The target is an SCP-like extracellular protein from Legionellales, possibly a single domain of it. Its site is a largely nonpolar surface of helices and strands, bordered by basic residues.

Target sequence: MNEYRAKRWLPPLQVSPILAREAKIHSQDMERKRIPFGHLYFGSRIKRIYAKIKNCNGGSENVAWYPPSKSPRDVVALWLTSSGHRRNILGHYNLTGVGIVRDKRGWLYYTQLFIKNKAVGHFGIK

Starting minibinder, 66 residues: DNSSELSPEEIVEILKQMAIATVEIMKEEGSSDEELQRAINLFRALLKSYGDDDFDEEIEKLMKLI

In silico complex, binder last:
Amino acid sequence: MNEYRAKRWLPPLQVSPILAREAKIHSQDMERKRIPFGHLYFGSRIKRIYAKIKNCNGGSENVAWYPPSKSPRDVVALWLTSSGHRRNILGHYNLTGVGIVRDKRGWLYYTQLFIKNKAVGHFGIK
Amino acid sequence: DNSSELSPEEIVEILKQMAIATVEIMKEEGSSDEELQRAINLFRALLKSYGDDDFDEEIEKLMKLI
């Protein structure tokens, strides 16, 4: 199958403002040096998300921090060589959100959150 | 303390570069059509949320080139 039209049999993927807000706050916390670069407090982010989104069954997070001399392509290239980050990009999540901020030096801080929740079922009435 | 705000246009540019690179790398690796579709769906949803509506045309061109 050479066409992306096959996407109709996959679970729908949607952007959640709830995930985007949490991702942006985490990126801001790292940019402002309130926390180190990484996944600190990921459990708290997930708990807040689960409190607001029904039927959650798992979550994951990718982060990146890079100078203006690097590109988003460089980030993706590294993520795709890492099995964990690659799984997050290619996983069966149905909700996502991204938060990107820039510090005074032009460095970018990127957080992306992924949530799996119970998807709307497919069934054959039509 | 909002000195780090990115414009929607800047975010779209970042996301487009990531999407194109992801598709290119995965095609070079021989990834399945299903894996490619998952990645495309991810970036489509993100780009639409920032107001981009030409992503499908860009991906269609890239897929034909490869």

All structures and outcomes here come from computation, and no affinity has been measured. Each variant is compared with the parent, the best design so far. Substitutions are in the binder, and the residues they contact are the target's.

Problem: Binder E10 and E29 form salt bridges with R102 and R86, while T22 grazes V76 and L80. Would E10Y, T22F and E29D be a step backward?

Solution: No, the prediction is more like standing still, so the parent stays. F22 packs against V76, L80 and I89, and D29 keeps its bridge, but Y10 has none. Better packing may offset the lost charge pair.

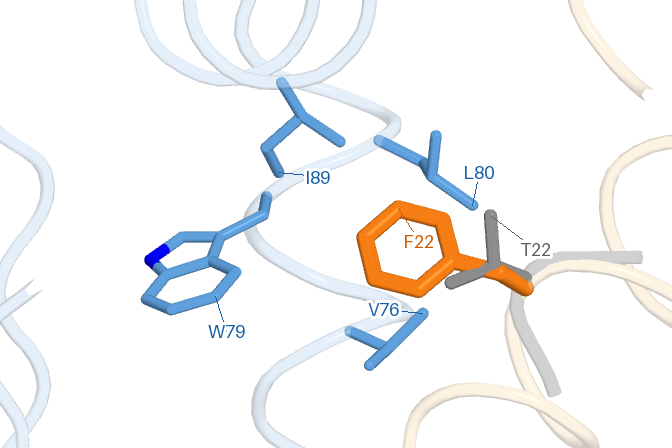
T22F near target V76, W79, L80 and I89, with the old side chain gray, the new one orange and target residues blue. In every panel, a dashed line is a polar contact in that particular model; the discussion ignores those that don't recur across predictions.

Problem: Binder L6 rests on I100, V101, R102 and L108, A39 brushes L90, and I59 has no steady contact. Could you say whether L6Y, A39E and I59M make the binder attach better?

Solution: No, it is predicted to attach far less well. Y6 loses L108, and E39 brings a charge against nonpolar I89. Either poor match could be responsible.

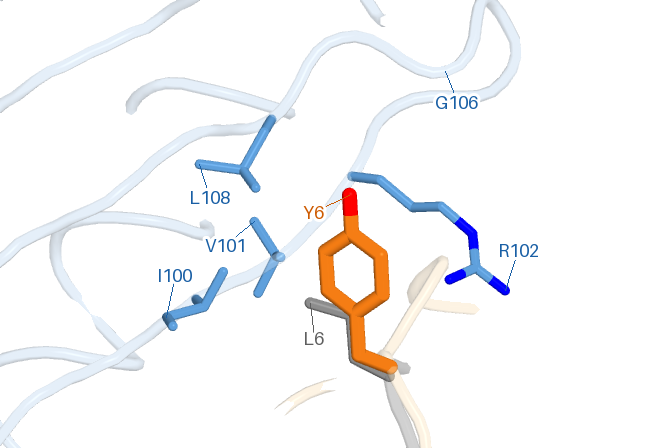
L6Y near target I100, V101, R102 and L108.

Problem: Binder S4 shares a backbone hydrogen bond with R102, A21 touches R73, and R44 has no lasting partner. After S4Y, A21W and R44F, does the binder bind more or less avidly?

Solution: Less avidly, the prediction suggests. Y4 keeps the bond and adds D103 and K104, but binder E24 loses its salt bridge with R73. Bulky W21, also against R73, may disturb that pair.

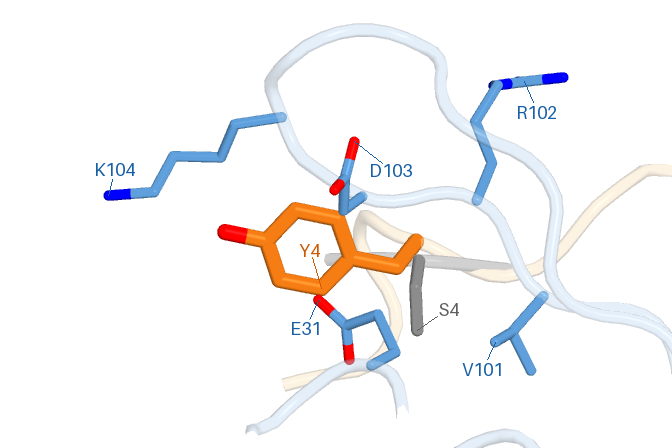
S4Y near target R102, D103 and K104.

Problem: Binder A45 sits on L13, L46 covers V15, T96 and V98, and I59 makes no regular contact. Are A45P, L46I and I59V worth it?

Solution: Probably not; binding is predicted to fall. P45 and I46 keep the same partners, but binder L42 loses T96 and Y50 loses V98. Proline lacks the backbone NH that a helix needs and may distort helix 2.

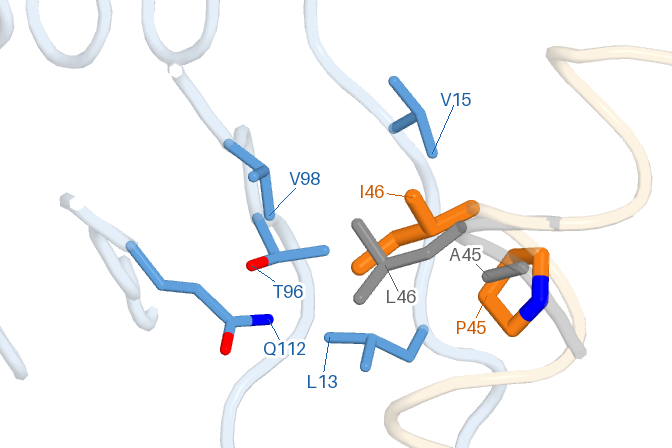
L46I and A45P near target L13, V15, T96 and V98.

Problem: Binder L6 lies against I100, V101, R102 and L108, Q37 against K7, and A45 against L13. Do L6N, Q37L and A45M reduce binding?

Solution: Yes, they reduce predicted binding. L37 moves to W9 and L10, and M45 keeps L13. N6 hydrogen-bonds to the R102 backbone but gives up I100 and L108, probably a poor exchange on a nonpolar patch.

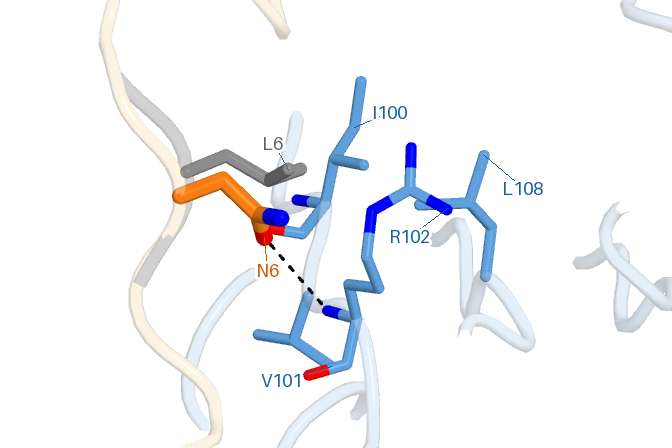
L6N near target I100, V101, R102 and L108.

Problem: Binder N2 has no steady partner, S4 bonds to the R102 backbone, and T22 only skims V76 and L80. Is it true that N2P, S4T and T22F would leave binding unaffected?

Solution: No, binding is expected to rise, and this variant becomes the parent. F22 fills out against V76, W79, L80 and I89, T4 packs on D103 and K104, and P2 stays unengaged. The aromatic ring plausibly helps by burying nonpolar surface, though it brought no net gain with different companions earlier.

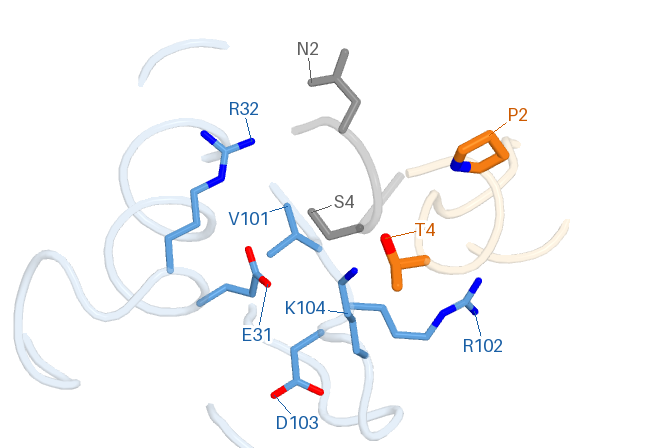
S4T and N2P with target R102, D103 and K104.

Problem: Binder D1 grazes K104, Q17 rests on P72, and L46 spans V15, T96 and V98. Would D1E, Q17I and L46M be a step backward?

Solution: Yes, predicted binding worsens. E1 brushes R32 and I17 adds R73, while M46 trades V15 and T96 for Q112. Flexible methionine may fit this hollow less snugly than leucine.

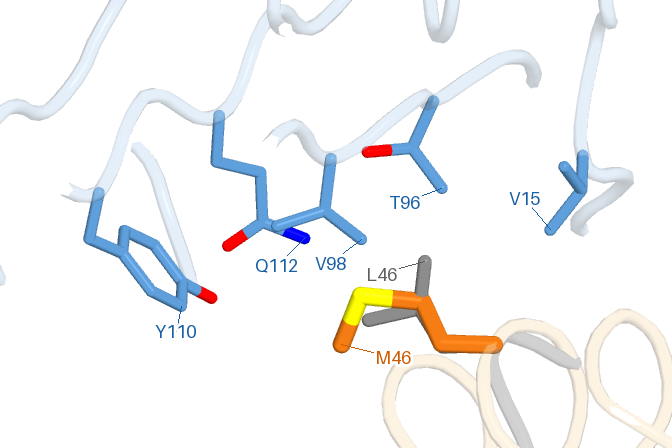
L46M near target V15, T96, V98 and Q112.

Problem: Binder L6 contacts I100, V101, R102 and L108; I14 contacts P72, I100 and L108; and L46 contacts V15, T96 and V98. Does the binder attach better after L6W, I14R and L46F?

Solution: No, the prediction is far worse. The complex cannot be modelled reliably, so the new contacts are unknown. Two larger rings and a charge may overwhelm sites that held aliphatic side chains.

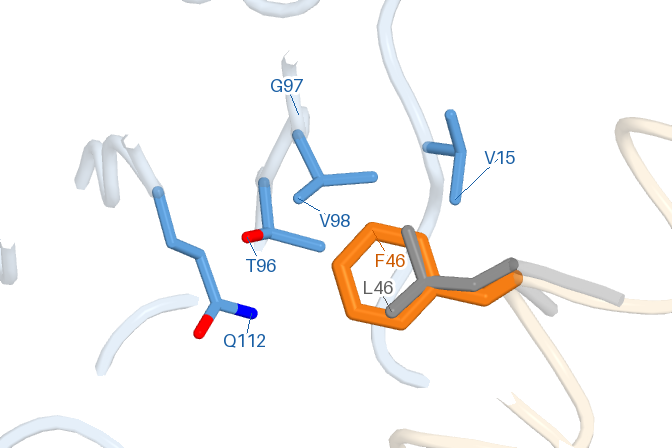
L46F near target V15, T96 and V98.

Problem: Binder L42 touches L13, I89, T96 and F114, A45 hardly reaches L13 and V15, and E57 has no stable contact. After L42V, A45V and E57A, is binding more or less avid?

Solution: More avid, by prediction, and this variant is the new parent. V42 keeps only L13 and F114, V45 now packs on L13 and V15, and A57 remains uninvolved. Shifting bulk one turn along helix 2 may seat it better, though no substitution is tested alone.

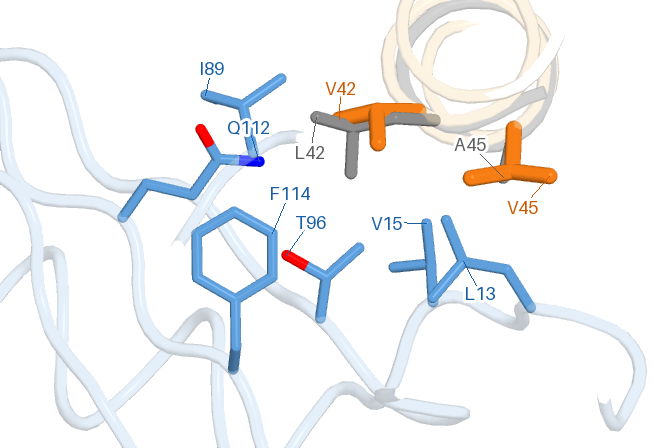
L42V and A45V near target L13, V15, I89, T96 and F114.

Problem: Binder E10 pairs with R102, E34 has no steady partner, and Y50 brushes V98. Are E10N, E34A and Y50V worth it?

Solution: Probably not; a drop in binding is expected. N10 only grazes R102, and neither A34 nor V50 holds a contact. Losing the salt bridge is a likely cost, consistent with the offset suggested for E10Y.

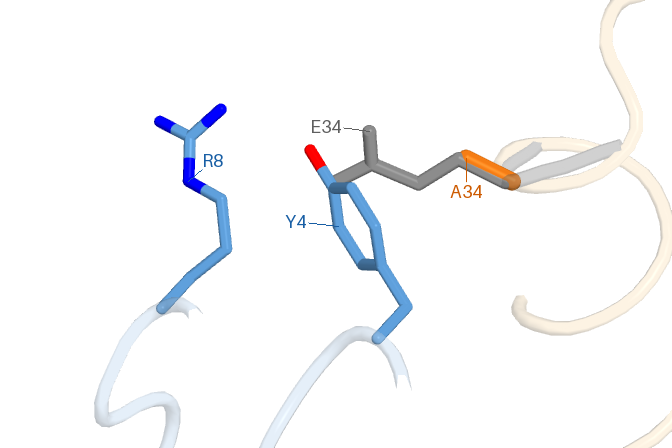
E34A near target Y4 and R8.

Problem: Binder F22 covers V76, W79, L80 and I89, I25 lies on R73, A77 and L80, and N41 skims L13. Do F22L, I25Q and N41W reduce binding?

Solution: Yes, modelled binding falls. L22 loses W79 and I89, and polar Q25 loses R73. W41 packs on L10 and L13, but apparently cannot make up for thinner packing along helix 1.

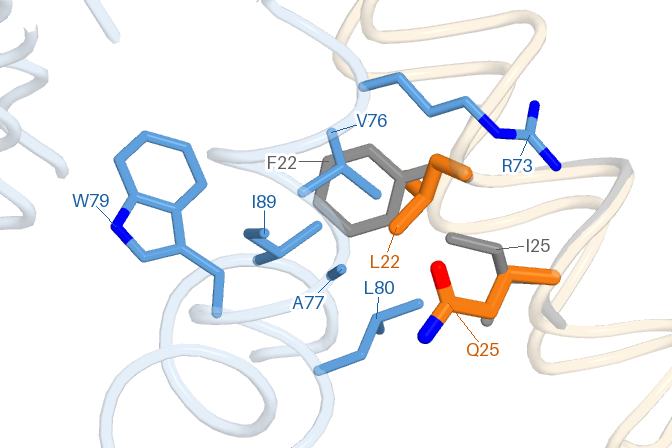
F22L and I25Q near target R73, V76, A77, W79, L80 and I89.

Problem: Binder T4 packs on R102 and D103 and bonds to the R102 backbone, E28 has no regular contact, and N41 grazes L13. Is it true that T4S, E28R and N41E would leave binding unaffected?

Solution: Yes, it is essentially unaffected in the prediction, and the parent is kept. S4 retains only the backbone bond, E41 packs on L13, and R28 sits near like-charged R73. These effects may be small or may cancel.

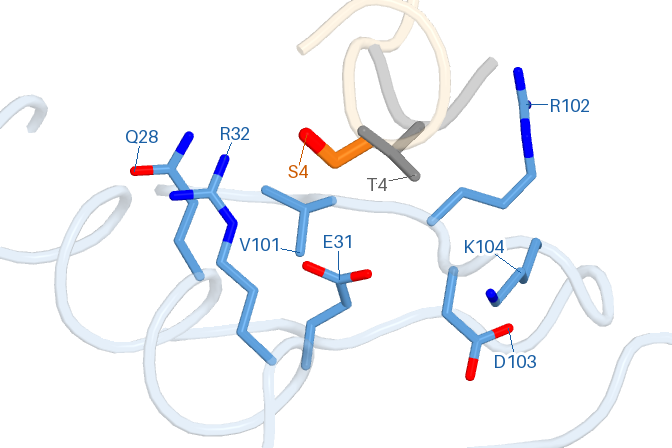
T4S near target R102, D103 and K104.

Problem: Binder E29 forms a salt bridge with R86, N41 brushes L13, and K64 has no lasting partner. Would E29Q, N41E and K64R be a step backward?

Solution: No, predicted binding holds level, leaving the parent in place. Q29 just grazes L80 and R86, E41 rests on L13, and R64 stays free. Binder E35 now pairs with R86, which may compensate.

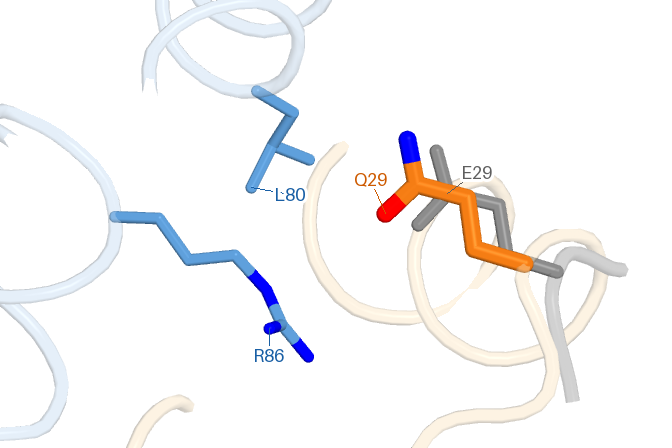
E29Q near target L80 and R86.

Problem: In the parent, E29 still pairs with R86, N41 skims L13, and D54 makes no steady contact. Does the binder attach better after E29Q, N41E and D54G?

Solution: No, it is expected to attach about as before, so nothing is carried forward. Q29 hydrogen-bonds to the L80 backbone, E41 meets L13, and G54 has no partner. Binder E35 again takes over R86, suggesting that either acid can serve.

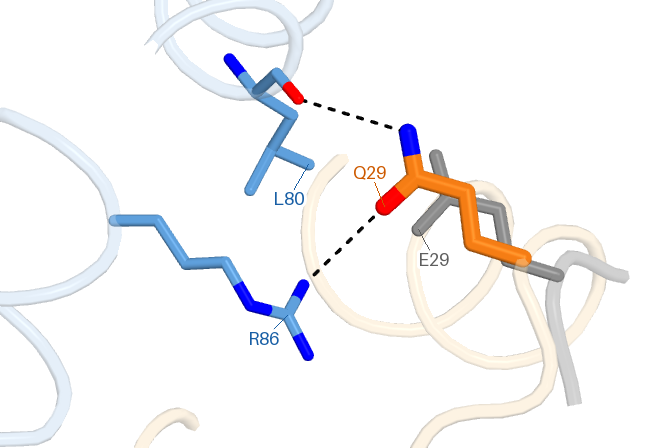
E29Q with target L80 and R86.

Problem: Binder T4 engages R102 and D103, R38 packs on and hydrogen-bonds to L90 and H92, and L46 rests on T96 and V98. After T4K, R38F and L46V, is binding more or less avid?

Solution: Less avid, it seems from the model. K4 keeps only a backbone bond to R102, F38 packs on P11, L90, G91 and H92 without hydrogen bonds, and shorter V46 loses T96. Any of these losses could contribute.

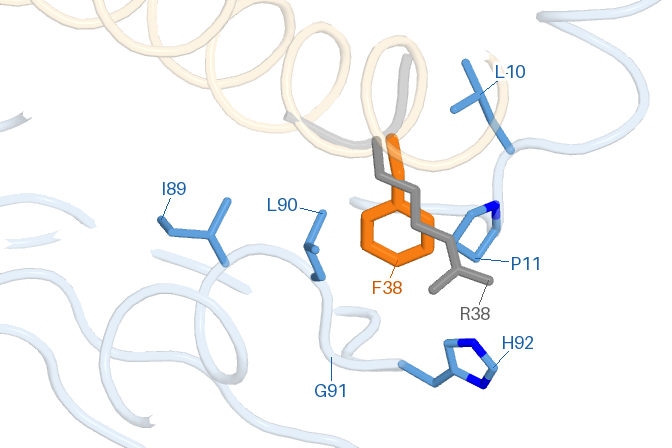
R38F near target P11, L90, G91 and H92.

Problem: Binder M26 lies on L80 and L90, E29 pairs with R86, and Q37 touches Y4. Are M26L, E29F and Q37E worth it?

Solution: Probably not; binding is predicted to weaken. L26 loses L90, and F29 and E37 hold no contacts. Binder E35 picks up R86 once more, so lost packing may matter more than the lost bridge.

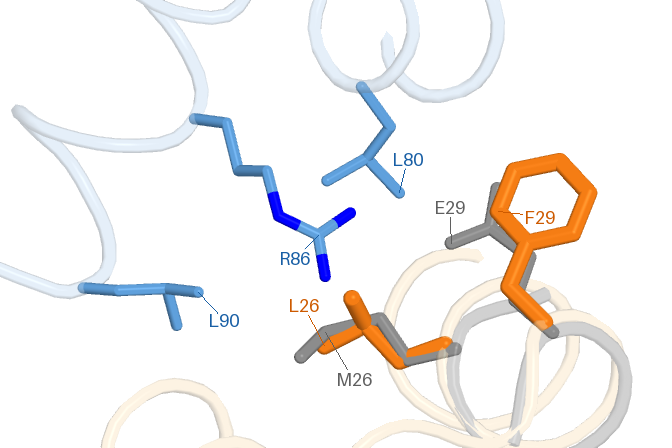
M26L and E29F near target L80, R86 and L90.

The best design overall carries N2P, S4T, T22F, L42V, A45V and E57A. It is predicted to bind better than the start, with a confidently modelled interface.

Final sequence: DPSTELSPEEIVEILKQMAIAFVEIMKEEGSSDEELQRAINVFRVLLKSYGDDDFDAEIEKLMKLI

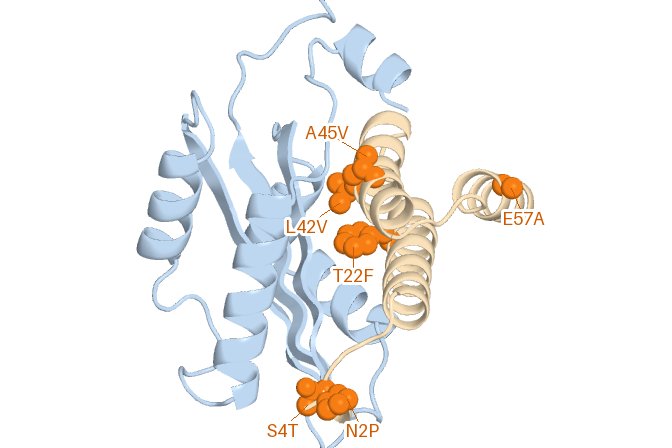
The final complex, with the target pale blue, the binder pale orange and side chains that differ from the start as orange spheres.

The predictions favor a binder with closely fitted nonpolar side chains. Binder L6 and I14 cover target I100 and L108, while M18, F22, I25 and M26 line the target helices from P72 to L90, with the ring at 22 reaching W79 and I89. On helix 2, valines at 42 and 45 suit target L13, V15 and F114, and leucine at 46 suits T96 and V98.

Around this core, the models favor acids facing target R102, R73 and R86, the last supplied by binder position 29 or 35, and a hydrogen-bonding arginine at 38. Serine or threonine is accepted at 4. Every variant replacing binder L6 or L46 is predicted to bind worse, so both are best left alone. Tryptophan at 21, proline within helix 2 and a charge at 14 or 39 also look best avoided, although each is tested only alongside other substitutions.